# Designing a minibinder for ribosomal-protein-alanine N-acetyltransferase

The target was ribosomal-protein-alanine N-acetyltransferase from Thermoplasmata.

Target sequence: MVELRKLKRFEFVDFLKILHKIFPERANPSLFLNLYEIFPDGFVVAVDGEKIVGFAVGVISQEEKGRILLIGVDENYRNKGIGSKLLKMILLVLSLRGVREVELEVRASNVHAIRFYEKMGFRKKDRIRDYYEDGEDAYIMAKYL

Starting binder: EEAYFFDFSRKFLLDFIFNQAEQLFKRAAKKKDEKYEEIYKRFLEVKEAYENNPDFNEDLFEALFDVLKEFYRLDGSREVRALLSLLIELMRQ

Backbone model:
Amino acid sequence: MVELRKLKRFEFVDFLKILHKIFPERANPSLFLNLYEIFPDGFVVAVDGEKIVGFAVGVISQEEKGRILLIGVDENYRNKGIGSKLLKMILLVLSLRGVREVELEVRASNVHAIRFYEKMGFRKKDRIRDYYEDGEDAYIMAKYL
Amino acid sequence: EEAYFFDFSRKFLLDFIFNQAEQLFKRAAKKKDEKYEEIYKRFLEVKEAYENNPDFNEDLFEALFDVLKEFYRLDGSREVRALLSLLIELMRQ
Repeated sequence: MVELRKLKRFEFVDFLKILHKIFPERANPSLFLNLYEIFPDGFVVAVDGEKIVGFAVGVISQEEKGRILLIGVDENYRNKGIGSKLLKMILLVLSLRGVREVELEVRASNVHAIRFYEKMGFRKKDRIRDYYEDGEDAYIMAKYL
Repeated sequence: EEAYFFDFSRKFLLDFIFNQAEQLFKRAAKKKDEKYEEIYKRFLEVKEAYENNPDFNEDLFEALFDVLKEFYRLDGSREVRALLSLLIELMRQ
């Protein structure tokens, strides 16, 4: 049975392990530790028993404006609605803190992520050319709460 | 159904750091401390400079670091320390 909740501080190493498993190029431990110290409620996880199987990380970027930084689900747990539940939970956390608009950035080529966010009520807001280091464009997508 | 992510820019992280620092300064301002108010005025000057020229600027980074370091000396909080660490990490990129 998969449960969704806030990340516990003592689980941070386990969070880094699954972050690295899903996004090996992005697993910067010091960056995420500092983000956690600043806004720990923005780290939500899906757990199966004691195992973290998914996560979402969000921050409050400006007054009333939030940003989703990451959503990931372990490959063995995909297609079970866990990603949707994680997104809904982090949006609720941000909303309870007064956030009224949530943004995210996504590679223009990442059709699966774009479709997922569109189904969750996000809309393309802008396109930034040559945004990533490899020259790929980014979409800025937004949802108003 | 699969969930994907991603990514944040150097500009996003700088905007984030300035916003979080300002919220922490506003919280601390309620303590009516003259030294704090002096540092907060310097922070606002650095923030205005960033808003007028948001391009990469090592002088701006150093000015922000100096203000946050002085704020940490007065506040001592985990949050201010994390902001300093985040700024250092950003400068190393």

All structures and outcomes here were computed predictions, and none was tested experimentally.

## 1. E1Q and F6I

With the starting binder as the template, E1Q and F6I left predicted binding about the same. Binder position 1 went from touching target G81 to grazing R78 and N79. Binder I6 traded target L70 for I68, L69, L104 and Y117, while binder F5 lost target R26 and L70. Gains and losses may have cancelled, and the template was kept.

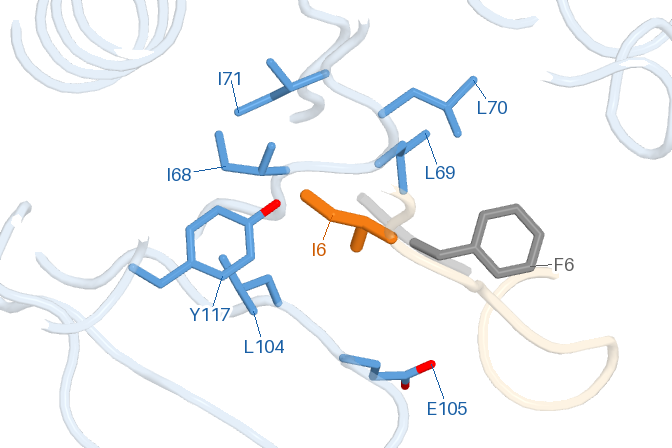
F6I near target I68, L69, L70 and L104, with the old side chain gray, the new one orange and target residues blue. Only one of the repeated predictions is pictured each time, with dashes for its possible hydrogen bonds; the text goes by what most predictions agree on, which may be fewer bonds.

## 2. Y4H, F5I, F16N and K35E

Combining Y4H, F5I, F16N and K35E produced a large predicted loss. The mutant could not be placed reliably on the target. In the template, F5 had lain against target F23, R26 and L70, and F16 against L35, I38, V59 and I60. Polar asparagine would suit that second, greasy patch poorly, although no single change was isolated.

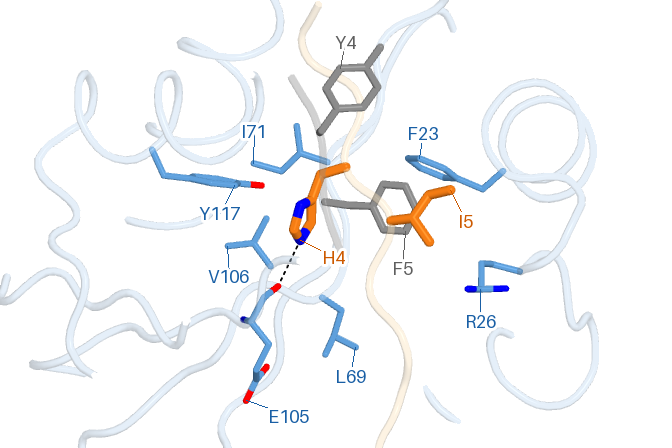
Y4H and F5I beside target F23, R26, I71 and Y117.

## 3. E2P and A82M

The modelled interaction got weaker with E2P and A82M, and the binder's position became uncertain. Proline could not keep the salt bridge from binder loop residue E2 to target R78. In the binder's fourth helix, methionine may have crowded target N34 and I38, where the small A82 had fitted.

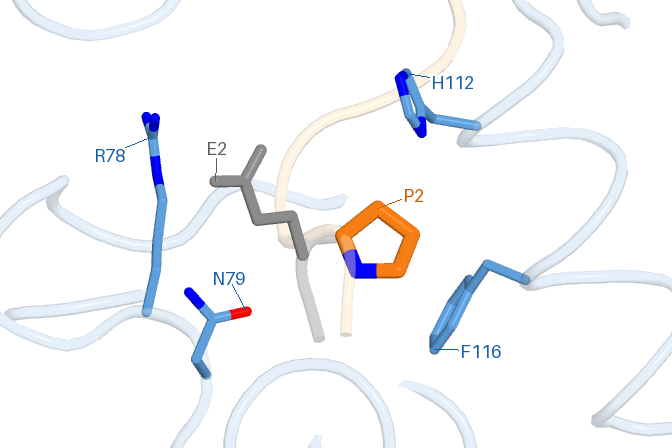
E2P with target R78, N79, H112 and F116.

## 4. E1H, F6R, N19H and A82I

Together, E1H, F6R, N19H and A82I were predicted to impair binding severely. With no dependable new arrangement, only the old contacts offered clues. Arginine put a charge where binder F6 had touched target L70, histidine replaced the amide bonded to the backbone of target S61, and binder position 82 again grew bulkier.

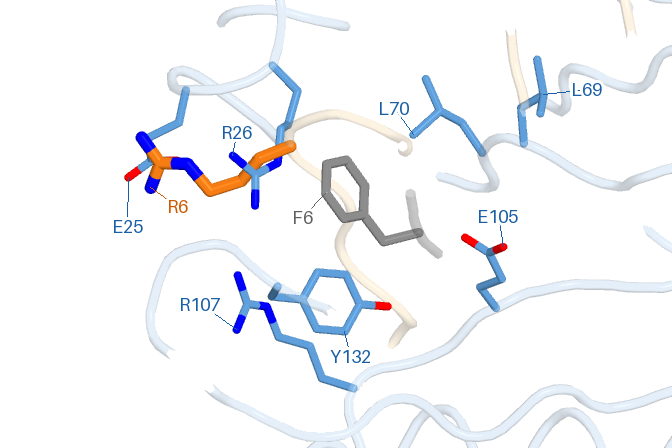
F6R laid onto the earlier design's pose, near target R26, L70 and R107.

## 5. F6E, F12E, F16R and L86I

The mutant carrying F6E, F12E, F16R and L86I had a far weaker modelled interaction, and its placement was unresolved. The binder's replaced phenylalanines had covered a largely nonpolar surface including target L35, V59, L69 and L70. Burying charges there would be costly, which probably mattered more than the conservative L86I.

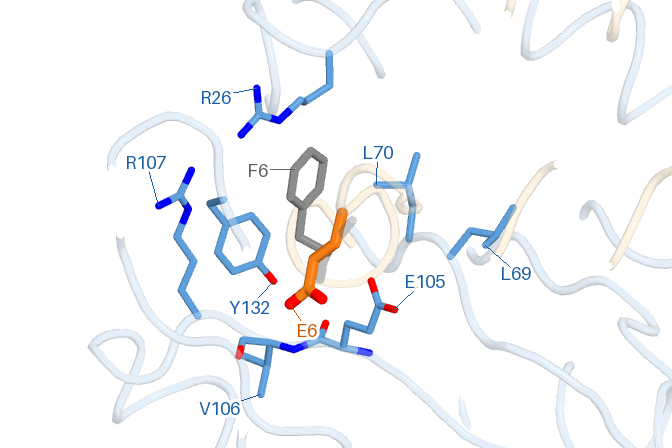
F6E overlaid on the earlier design's pose, with target L69, L70 and E105.

## 6. N19P

N19P alone brought a predicted loss. In the binder's first helix, N19 had hydrogen-bonded to the backbone of target S61 and rested against Q62, whereas the mutant had no trustworthy placement. Proline lacks the side-chain amide and tends to disrupt helices, and either effect could have been responsible.

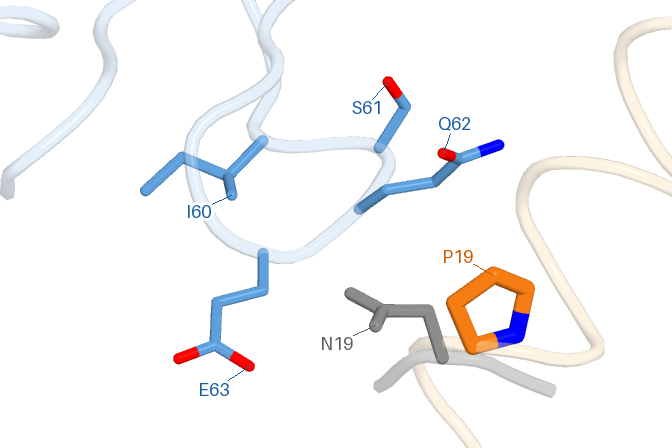
N19P beside target I60, S61, Q62 and E63.

## 7. E79D and L83W

E79D with L83W was predicted to impair binding. In the binder's fourth helix, E79 had only brushed target E37 and I38, while L83 had leaned on I38. Tryptophan may have been too large there, but the new complex was too uncertain to tell. The starting binder remained the template.

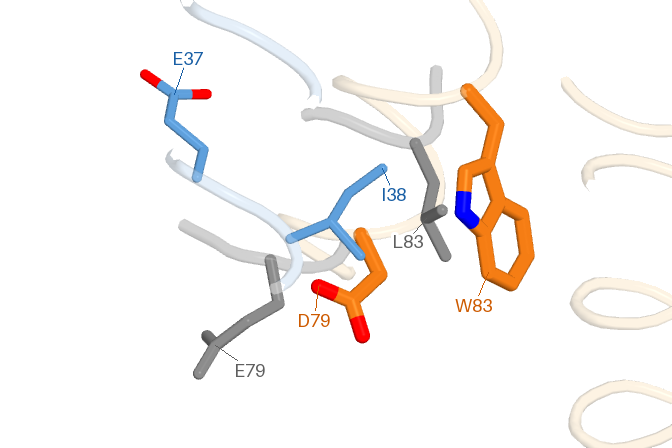
L83W and E79D with target E37 and I38.

## 8. Y4H and L86I

Y4H and L86I made the modelled interaction stronger, and this mutant became the template. Binder Y4 had touched target H112 and A113. H4 instead lay against target V106 and Y117, hydrogen-bonded to the backbone of E105, and paired backbone to backbone with I71. The smaller ring may have let the loop settle along the target's strands. Binder I86 kept target N34 and added L31, so either change could have helped. Both had appeared in much weaker modelled complexes, where companion changes probably masked any benefit.

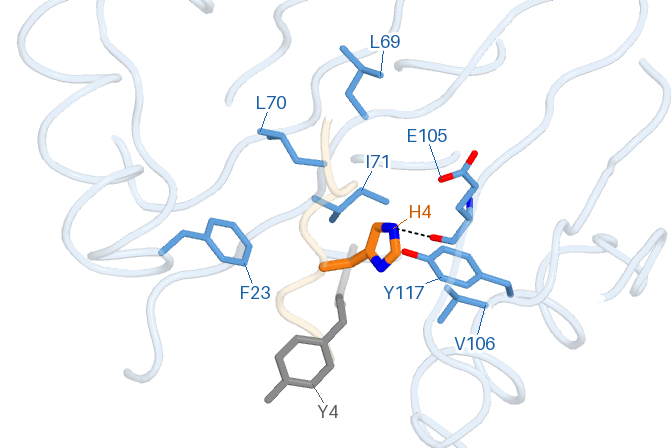
Y4H among target I71, E105, V106 and Y117.

## 9. F8H

F8H weakened the modelled interaction and was dropped. Binder loop residue F8 had nestled among target L31, F32, L35 and L69, whereas H8 made only glancing contact with E105 and Y131. Binder E1 also lost backbone hydrogen bonds to target N79 and G81. The hydrophobic cluster apparently suited a nonpolar ring better than a polar one.

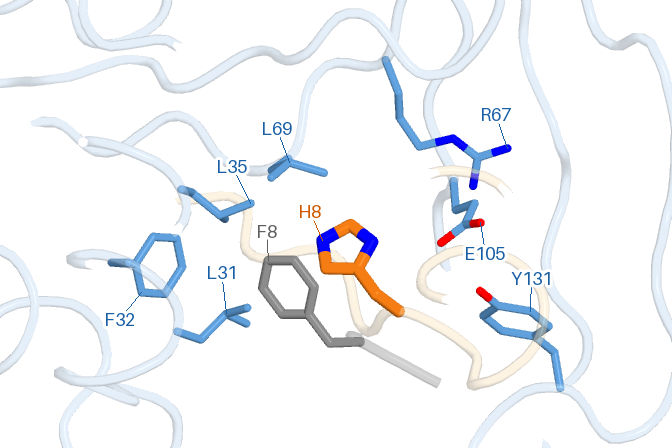
F8H with target L31, F32, L35, L69 and Y131.

## 10. E1Q and F12H

Introducing E1Q and F12H gave a predicted loss. In this template, E1 had hydrogen-bonded to the target backbone from N79 to G83, and Q1 kept none of those bonds. Binder H12 gained hydrogen bonds to target R67 and E105 but gave up L69, while binder N19 lost its bond to target S61. The new polar contacts seemingly did not repay these losses.

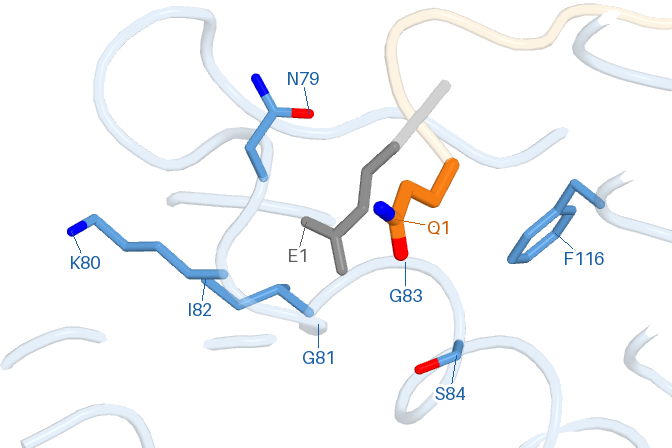
E1Q beside target N79 through S84 and F116.

## 11. Q23M

The single change Q23M was predicted to improve binding and was carried forward. In the binder's first helix, Q23 had scarcely reached target E63, whereas M23 settled against I60 and Q62. A flexible, nonpolar side chain plausibly extended the helix's contact surface, outweighing the lost contact between binder E2 and target H112.

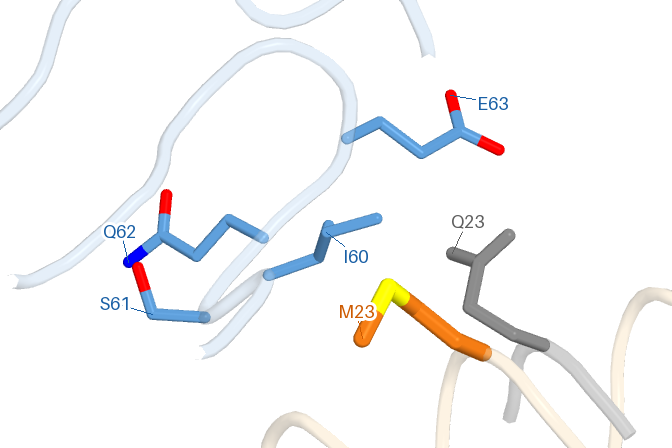
Q23M near target I60, Q62 and E63.

## 12. F6S, F8A, S9G and R78K

With F6S, F8A, S9G and R78K, the modelled interaction became much weaker. Binder S6 still touched target L69 but lost F6's backbone pairing with it, bonding to I68 instead. Binder A8 retained just a trace of F8's hydrophobic contacts, and binder K78 lacked the arginine's salt bridge to target E37. The pairing of binder H4 with target I71 also disappeared, suggesting that the aromatic side chains had helped position the loop.

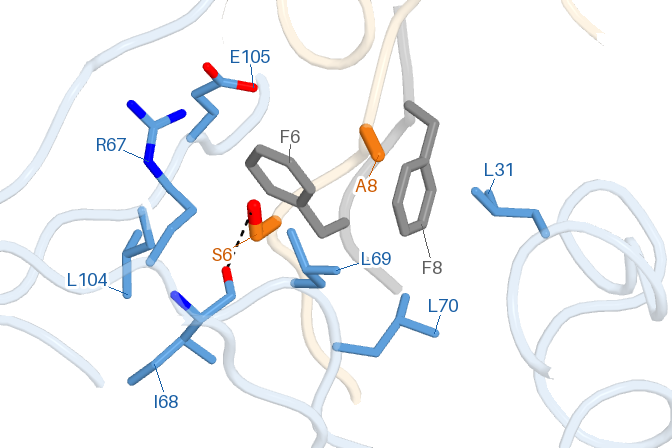
F6S and F8A with target L31, I68, L69 and L104.

## 13. F12W and Q20I

F12W and Q20I yielded a predicted gain, and both entered the template. Binder W12 covered target R67 and L69, as phenylalanine had. Binder position 20 exchanged a hydrogen bond to the backbone of target I60 for nonpolar contact with F39. Binder F16 shifted from target I38 toward F39 and S61, and binder N19 gained a hydrogen bond to target Q62. The first helix may have fitted more snugly, though neither change was tested alone.

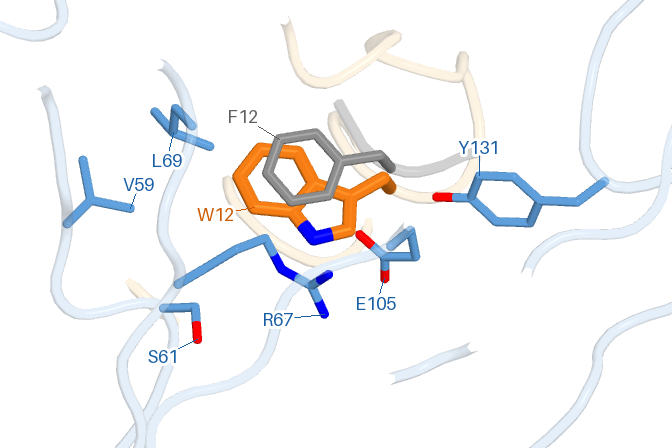
F12W beside target V59, R67 and L69.

## 14. A3N, K35E, A82G and S85G

The changes A3N, K35E, A82G and S85G strengthened the modelled interaction, and all were kept. Binder N3 retained alanine's contact with target F23, added I22 and hydrogen-bonded to the backbone of V73. Next door, binder H4 gained a bond to the backbone of target I68. The binder's new glycines only skimmed the target, and position 35 had no steady contact before or after. The contacts thus pointed toward A3N without proving it responsible.

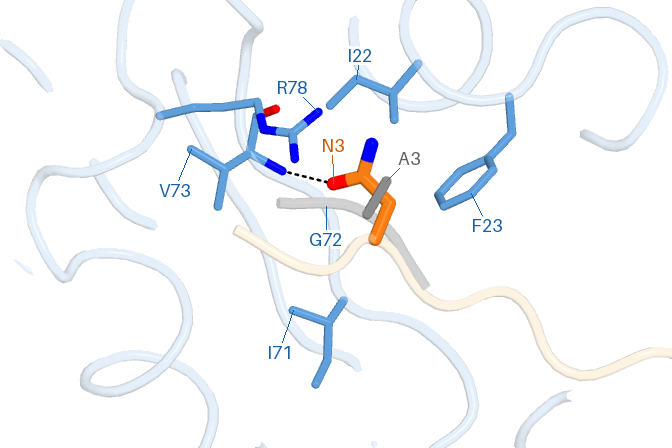
A3N with target I22, F23 and V73.

## 15. F8H and W12F

Pairing F8H with W12F caused a large predicted loss. Binder H8 held on to target L31 but lost F32, L35 and L69, and binder H4 let go of target I68. Binder F12 touched the same residues as W12, so the contacts revealed no cost of that reversal. F8H, already unfavorable alone, was the likelier cause.

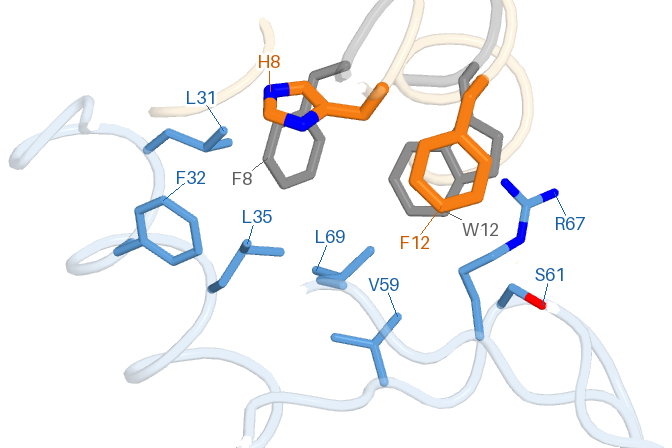
F8H and W12F among target L31, F32, L35, R67 and L69.

## 16. N3I and F16I

N3I and F16I were predicted to impair binding greatly. Binder I3 touched target R78 in place of I22 and F23, and its side chain could not hydrogen-bond to V73. Binder I16 met target S61 and R67 but no longer reached L35, I38, F39 or V59. Hydrophobicity alone may not have sufficed at position 16 without the ring's reach.

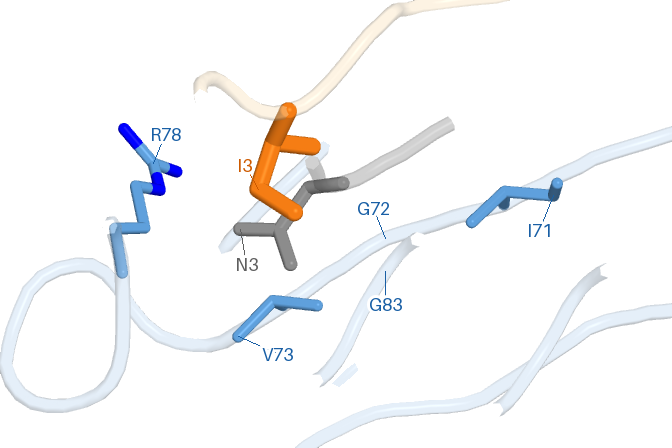
N3I, with the old binder laid onto the new pose, near target V73 and R78.

## 17. E2N

E2N made no appreciable difference to predicted binding, so the template stood. Binder E2 had rested against target H112 and A113, and N2 kept A113 while hydrogen-bonding to H112. With the earlier salt bridge to target R78 already gone, the negative charge appeared dispensable.

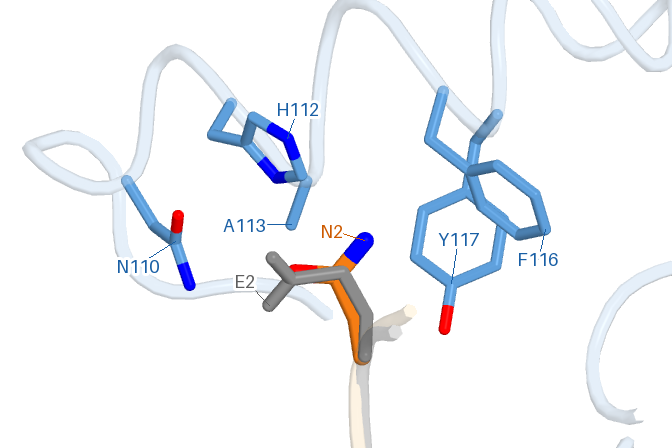
E2N beside target H112 and A113.

## The resulting design

Mutant 14 was the best overall, with a far stronger modelled interaction than the starting binder. It carried A3N, Y4H, F12W, Q20I, Q23M, K35E, A82G, S85G and L86I.

Final binder: EENHFFDFSRKWLLDFIFNIAEMLFKRAAKKKDEEYEEIYKRFLEVKEAYENNPDFNEDLFEALFDVLKEFYRLDGSREVRGLLGILIELMRQ

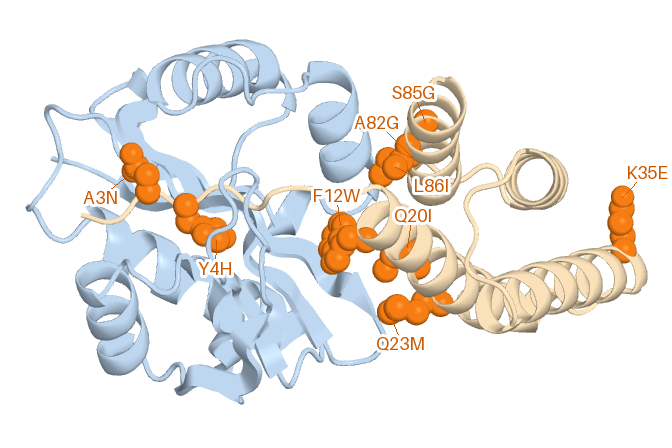
The final complex, with the target pale blue, the binder pale orange and side chains that differ from the start as orange spheres.

## What the target wanted from a binder

The predictions favored an N-terminal loop that combined hydrogen bonds with aromatic packing. Compact polar residues, binder N3 and H4, bonded to the target backbone, while the main chain of H4 and F6 paired with target I71 and L69. Binder F5 covered the surface around target F23, and binder F8 filled the cluster of target L31, F32, L35 and L69.

Along the first helix, the favored binder had large aromatics at 12 and 16, asparagine at 19 bonded to target S61, and nonpolar residues at 20 and 23 facing target F39 and I60. In the fourth helix, binder L83 and I86 met target I38, L31 and L35, and binder R78 and R81 engaged target E37, although their individual contributions were not isolated.

Single changes argued against histidine at binder position 8 and proline at 19. Less directly, the predictions for combined changes disfavored charged or smaller replacements for several aromatic residues at once, loss of the ring at 16, and extra bulk at 82 or 83.